# Fitting a nanobody to a Leptospiraceae anti-sigma factor antagonist

The site on this anti-sigma factor antagonist from Leptospiraceae posed a mixed chemical problem. Leucines and isoleucines lay among charged side chains, on a surface spanning strands, loops and a helix. A binder had to cover nonpolar groups while leaving their polar neighbors with water or another hydrogen-bonding partner.

Target sequence: MELKLNTTGKIKSIEIAGKFDIESTEEFESIFNKLIESSPNLVSIEMSRLDYIDSSGIGSLIKSLNSLKNKKGKLLLVGMKPMIQNVFKLAKLDMFFEIMNASDFQSKYVDADSDSDIDDLLKRN

Starting nanobody (VHH) sequence: QLQLVESGGGLVQAGGSMRLSCAASRNTEYMQVGWHRQAPGKQRELVAKILFDYASYADSVKGRFTISRDNTKNTVYLQMNSLKVEDTAVYYCAAEEGLFDEAYWGQGTQVTVSS

Predicted structure:
């Protein structure tokens, strides 16, 4: 699995590619836990280059969701390939995760960051 | 944008040690920073990379090389111990911000290991 951060906007994003399995969970959890030490209001996981995820990867995402929720943050899963989205749907994980496509994320959070304050949108709840 | 400057290269005897520095023109705390090397007649290869405190290494340098960072100095280091002639190369620092953006590269520093 390749993992990079994108923090050029107001939103902290983790970008992942390849396979999210047991061999990758230590890296992902280490980076995610470090990223949320600042208690960010919103974290996105960009998944458009992710080809595979198994129960270990899903378990890691659930842990990360809970950790961010405990810090009052929101987690977005962005740009899942159809095969990955089907895995989430079959496991009924689409009820627990906020999932959106890349274009909607771009319009709502990235372009809005240039036109409006994302923090205001989130805190107005 | 981001400028990277490598330093610390030079001539060293086999079995010796050397530390390379990659100084950045701005904070790279949220960037993956890596050391790559290119030996004569070979392709450039990743040697080590670090994001936050998570480091990973090429098999050929595991146990001999250590990557570290000092965010207060915007600098990433490569400590190279037990140097071999095969480690002779130009060493490049690279910083990456996201999977979709091109990396920023330094100009490189020559490391020459003599027998």
């Amino acid at each position: 699995m390749e993992l990079k951060l994108n923090t050029t906007g107001k939103i902290k994003s983790i970008e992942i590619a390849g396979k999210f399995d047991i061999e990758s969970t230590e890296e992902f959890e280490s980076i995610f836990n470090k990223l949320i030490e600042s208690s960010p209001n919103l974290v996105s996981i960009e998944m458009s280059r992710l080809d595979y995820i198994d129960s270990s990867g899903i378990g890691s995402l659930i842990k990360s969701l809970n950790s961010l929720k405990n810090k009052k943050g929101k987690l977005l899963l962005v740009g899942m390939k159809p095969m990955i989205q089907n895995v989430f749907k079959l496991a009924k994980l689409d009820m627990f995760f906020e999932i959106m496509n890349a274009s909607d994320f771009q319009s709502k959070y990235v372009d809005a960051d240039s036109d409006s304050d994302i923090d205001d949108l989130l805190k107005r709840n | 944008q981001l400028q990277l400057v490598e330093s610390g290269g030079g001539l060293v005897q086999a079995g010796g040690s050397m530390r390379l520095s990659c100084a950045a023109s701005r904070n790279t705390e949220y960037m993956q920073v890596g050391w790559h090397r290119q030996a004569p007649g070979k392709q450039r290869e990743l040697v080590a990379k670090i994001l936050f405190d998570y480091a990973s290494y090429a098999d050929s340098v595991k146990g001999r090389f250590t990557i570290s960072r000092d965010n207060t100095k915007n600098t990433v280091y490569l400590q190279m111990n037990s140097l071999k002639v095969e480690d002779t190369a130009v060493y490049y620092c690279a910083a990456e911000e996201g999977l979709f953006d091109e990396a920023y590269w330094g100009q490189g520093t020559q490391v020459t290991v003599s027998s």

The structures were computed rather than measured, and every verdict on binding is a prediction drawn from a modeled interface. Numbering runs sequentially along each chain and follows no antibody scheme. Each round made one binder mutation in the current lead, the best design up to that point.

## Round 1: E96S

The bottom line on E96S was much poorer predicted binding. In CDR3, E96 had rested against target K4 and formed a salt bridge with it, whereas the serine variant could not be placed reliably. Losing charge and reach may have been costly in this particular sequence. The starting design remained the current lead.

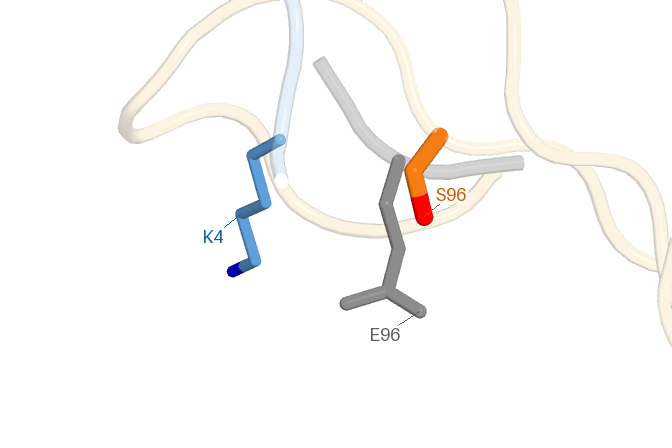
E96S is shown beside target K4, with the old side chain gray, the new one orange and the target residue blue. The close-ups each come from a single predicted structure, whose polar contacts are dashed; only those that persist from model to model count as bonds in the text.

## Round 2: F100S

Due to F100S, the modeled interaction was severely undermined. The ring of F100 in CDR3 had lain against target E15, E46 and R49, and no dependable binding mode emerged without it. Even charged side chains offer nonpolar methylene groups, which serine was probably too small to cover. F100 stayed.

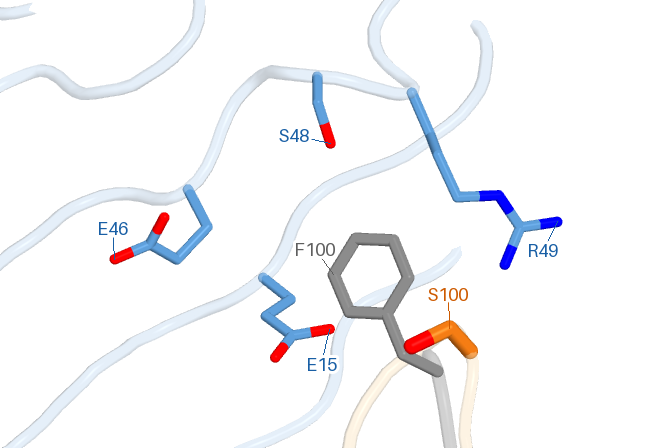
F100S is shown with target E15, E46, S48 and R49.

## Round 3: M31F

The predicted effect of M31F was favorable for binding. Neither methionine nor phenylalanine at this CDR1 position touched the target consistently, and binder E97 lost its contact with target T8, so the contacts did not explain the gain. The stiffer ring may have helped organize the binder's own loops. The M31F variant became the current lead.

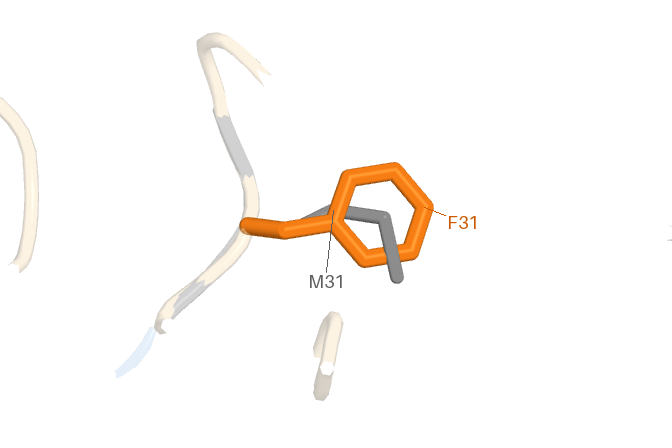
M31F is shown with no target residue near enough to draw.

## Round 4: Y54N

Y54N in the binder greatly weakened predicted binding to the target. In CDR2, Y54 had leaned on E26 and E27 of the target helix, but the asparagine variant had no convincing placement. A short amide presumably could not replace the broad face of tyrosine. The current lead kept Y54.

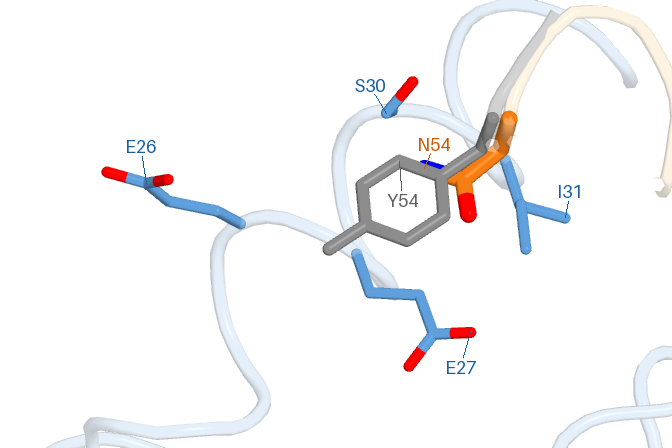
Y54N is shown with target E26, E27, S30 and I31.

## Round 5: G98V

For G98V, the bottom line was far poorer computed binding. G98 in CDR3 had made a main-chain hydrogen bond with the backbone of L5, in a target strand. The valine variant's position was uncertain. Such bonds bring backbones close together, and a branched side chain may have crowded that approach or restricted the loop's shape. Glycine was retained.

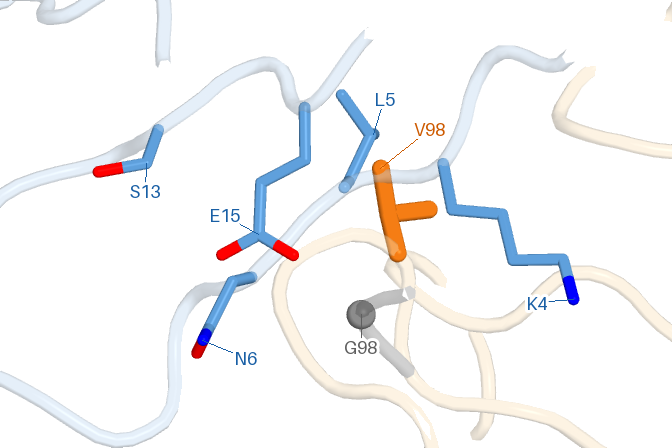
G98V is laid onto the earlier design's pose, near target K4, L5, N6, S13 and E15.

## Round 6: E96S

Due to E96S, now made alongside F31, the predicted interaction was reinforced. The salt bridge to target K4 gave way to a hydrogen bond, and serine still rested against the lysine.

Only M31F distinguished this variant from that of round 1, so the value of serine depended on binder position 31. Perhaps F31 shifted CDR3 enough to suit a shorter side chain. The current lead now carried both M31F and E96S.

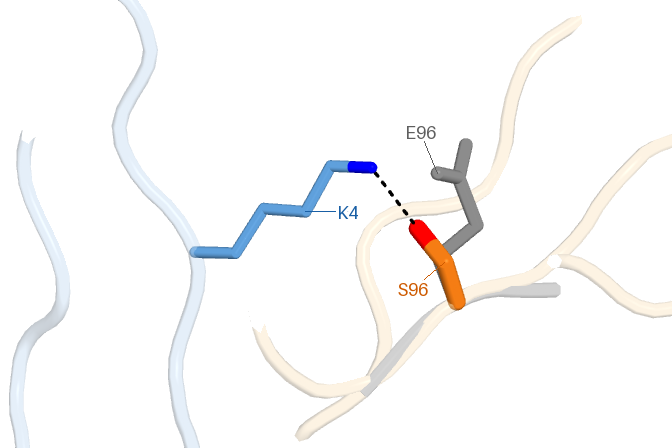
E96S is shown next to target K4.

## Round 7: E97T

The computed effect of E97T was strongly unfavorable for binding. In the current lead, E97 of CDR3 touched target N6 and T7, with hydrogen bonding to T7 that included its backbone. The threonine variant found no trustworthy fit. Although polar, threonine probably lacked the reach and accepting oxygens of glutamate's carboxylate. E97 was kept.

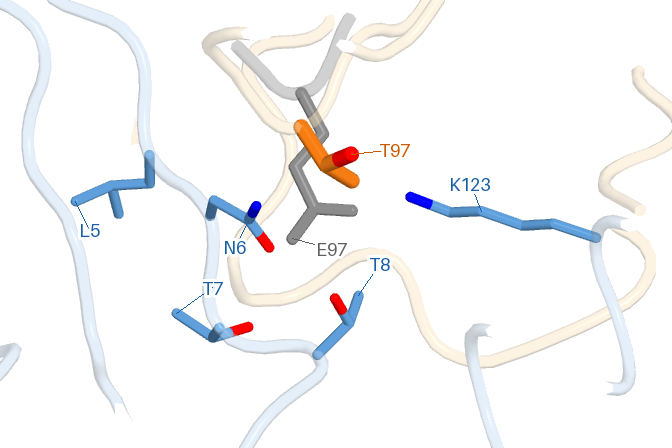
E97T is shown with target L5, N6, T7, T8 and K123.

## Round 8: F52Y

F52Y in the binder sharply weakened modeled binding. F52 in CDR2 had nestled among target L5, I31, K34 and L35, a largely nonpolar patch between strand and helix. With tyrosine, the complex could not be modeled with confidence. The added hydroxyl may have been crowded or buried without a partner, and the mutation was dropped.

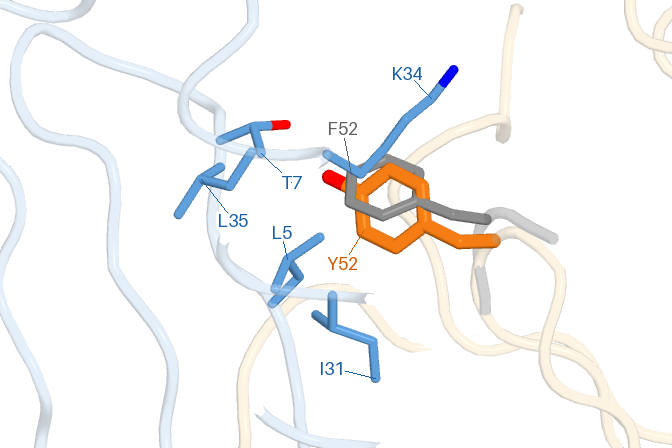
F52Y is shown with target L5, T7, I31, K34 and L35.

## Round 9: F52I

The verdict on F52I was much poorer predicted binding. No reliable arrangement replaced the phenylalanine's contacts with target L5, I31, K34 and L35. Isoleucine is nonpolar but shorter and branched, so together with the tyrosine result this suggested a need for both the shape and the chemistry of a plain ring. F52 remained.

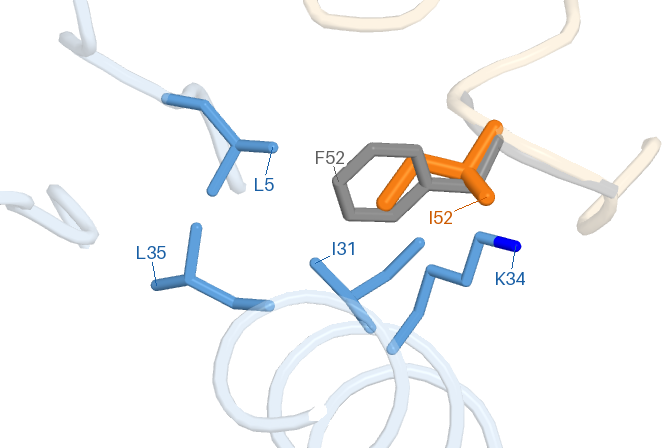
F52I is shown with target L5, I31, K34 and L35.

## Round 10: L99W

With L99W, the computed interaction was badly undermined. Tryptophan preserved this CDR3 leucine's contacts with target K4, E15, I16 and A17 and its backbone hydrogen bond to E15. It even reached target R49 and gained further hydrogen bonding to E15.

Elsewhere, however, binder Q32 and S96 stopped resting against target K4, and the S96 hydrogen bond disappeared. The bulky indole seemed to gain its contacts at its neighbors' expense. The current lead kept L99.

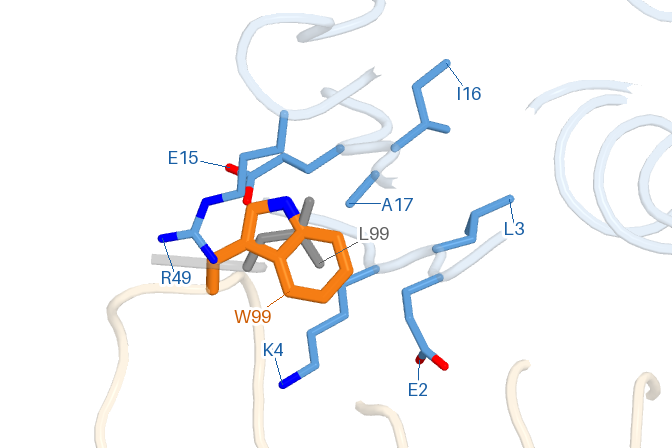
L99W is shown with target E2, L3, K4, E15, I16, A17 and R49.

## Round 11: Y54L

The effect of Y54L on predicted binding was highly unfavorable. Where tyrosine had covered target E26 and E27, leucine left the binder's placement unresolved. Nonpolar bulk alone was apparently a poor match for this acidic stretch of helix, and Y54 stayed.

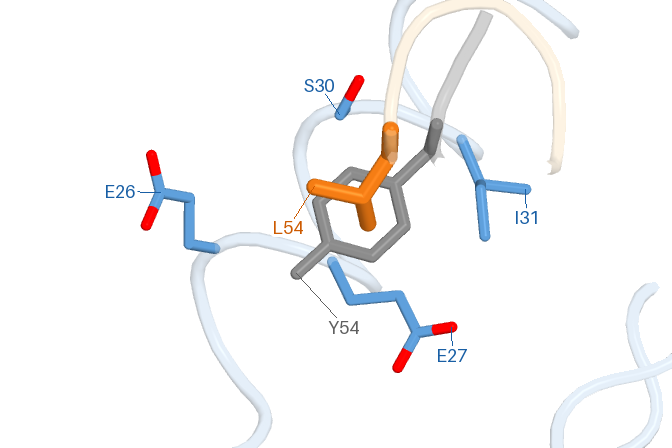
Y54L is shown with target E26, E27, S30 and I31.

## Round 12: Y54G

Y54G in the binder greatly weakened expected binding. It removed the side chain that had met target E26 and E27, and no well-defined complex resulted. Extra flexibility in CDR2 may have compounded the loss of surface. The current lead was unchanged.

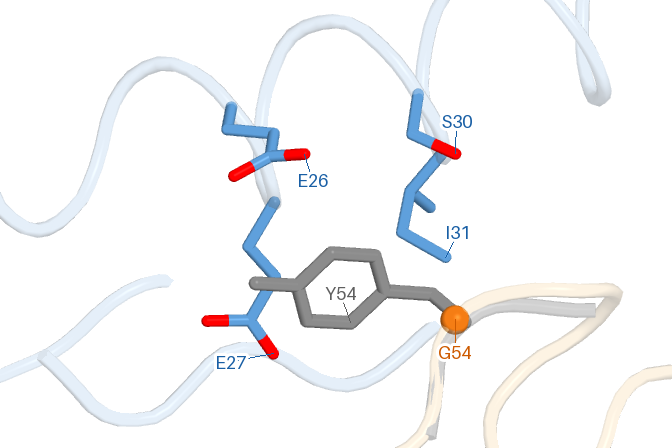
Y54G is laid onto the earlier design's pose, near target E26, E27, S30 and I31.

## Round 13: L51M

The bottom line on L51M was poorer predicted binding. In CDR2, methionine kept leucine's contacts with target L5 and I31 and extended to L3 and K4. Meanwhile, binder S96 lost its packing against target K4, as did binder E97 against target T7. The longer side chain may have nudged CDR3 out of place. L51 was retained.

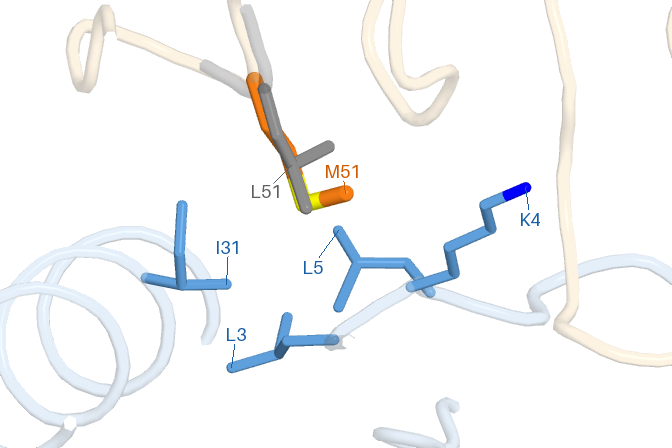
L51M is shown with target L3, K4, L5 and I31.

## Round 14: Y54H

Due to Y54H, the modeled interaction was heavily undermined. Histidine still touched target E27 but no longer E26, and binder Q32 lost its hydrogen bond to the backbone of target L3. A smaller aromatic ring apparently could not span the same surface, so tyrosine stayed.

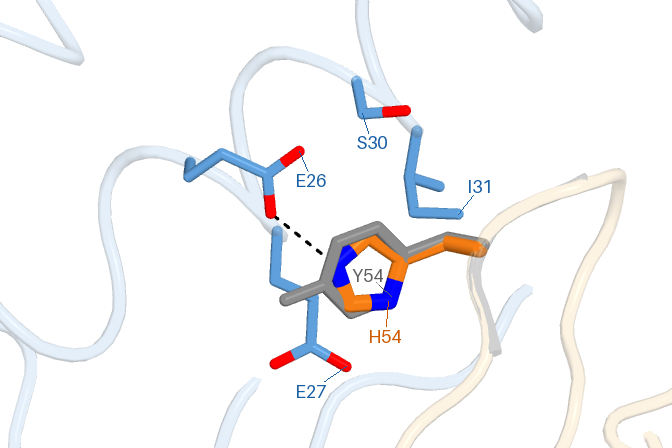
Y54H is shown with target E26, E27, S30 and I31.

## Round 15: Y30N

The predicted effect of Y30N was very unfavorable for binding. Y30 in CDR1 had lain across target L5, T7 and L35, while the asparagine variant could not be positioned with any assurance. Its small polar side chain was probably ill suited to covering the leucines. Y30 was kept.

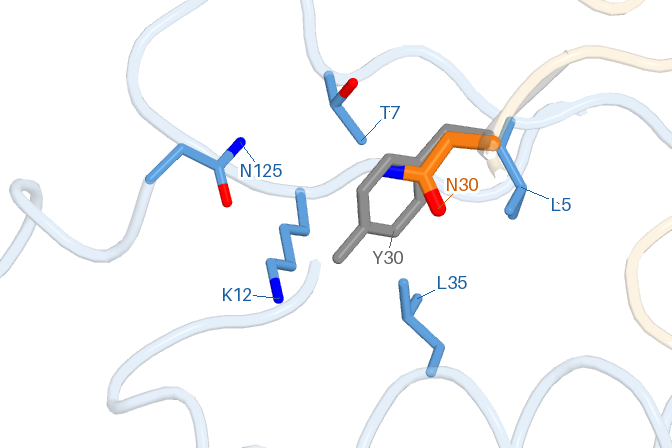
Y30N is laid onto the earlier design's pose, near target L5, T7, K12, L35 and N125.

## Round 16: Y30H

Y30H in the binder steeply weakened computed binding. Histidine maintained contact with target L5 and T7 and added a hydrogen bond to T7, but lost target L35. As with asparagine, reduced nonpolar coverage was a plausible cause, and the new bond did not compensate. The current lead stood.

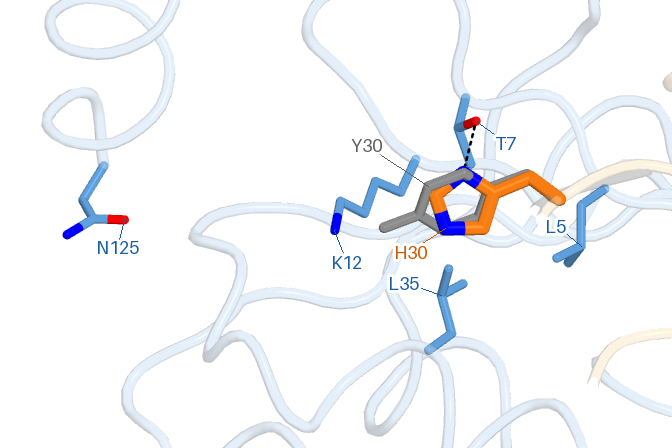
Y30H is shown with target L5, T7, K12, L35 and N125.

## Round 17: Y54I

For Y54I, the verdict was far poorer predicted binding. Tyrosine's fit against target E26 and E27 gave way to an uncertain placement. Like the other replacements here, isoleucine lacked the long, hydroxyl-tipped ring, although no variant separated the ring's contribution from the hydroxyl's. Y54 remained.

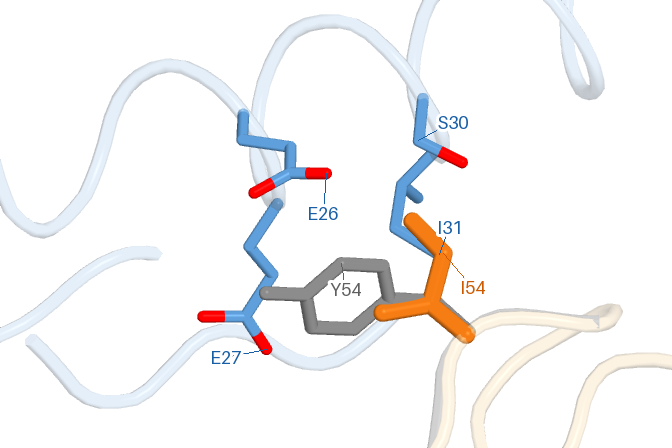
Y54I is laid onto the earlier design's pose, near target E26, E27, S30 and I31.

## The resulting design

The best design overall came from round 6 and carried M31F and E96S. Its predicted binding was far better than that of the start, with moderate confidence in the modeled interface.

Final sequence: QLQLVESGGGLVQAGGSMRLSCAASRNTEYFQVGWHRQAPGKQRELVAKILFDYASYADSVKGRFTISRDNTKNTVYLQMNSLKVEDTAVYYCAASEGLFDEAYWGQGTQVTVSS

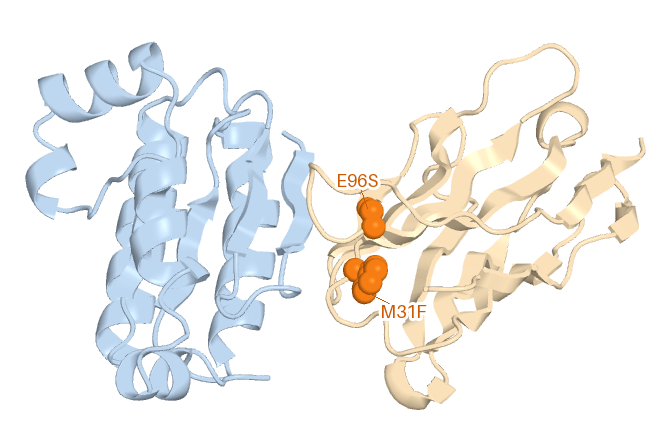
The whole final complex is shown with the target pale blue, the binder pale orange and the side chains changed by M31F and E96S as orange spheres.

## What this target wants from a binder

The predictions favored closely fitted cover for the nonpolar patch around target L5, I31 and L35, supplied by a large aromatic at binder Y30, a leucine at 51 and a plain ring at F52. Against target E26 and E27, they preferred binder Y54 to every replacement tried.

In CDR3, they favored glutamate at 97 for hydrogen bonding to target T7, glycine at 98 for the backbone bond to target L5, a moderately sized leucine at 99 and an aromatic at 100. Binder Q32 also held target L3 and K4. Phenylalanine was preferred at binder position 31 despite making no steady contact, and serine at 96 surpassed glutamate only in its company.

The models argued against shrinking the contacting aromatics, adding a hydroxyl at binder position 52, or putting longer or bulkier side chains at 51, 98 and 99. Extra contacts at one position brought no predicted benefit when established ones were lost.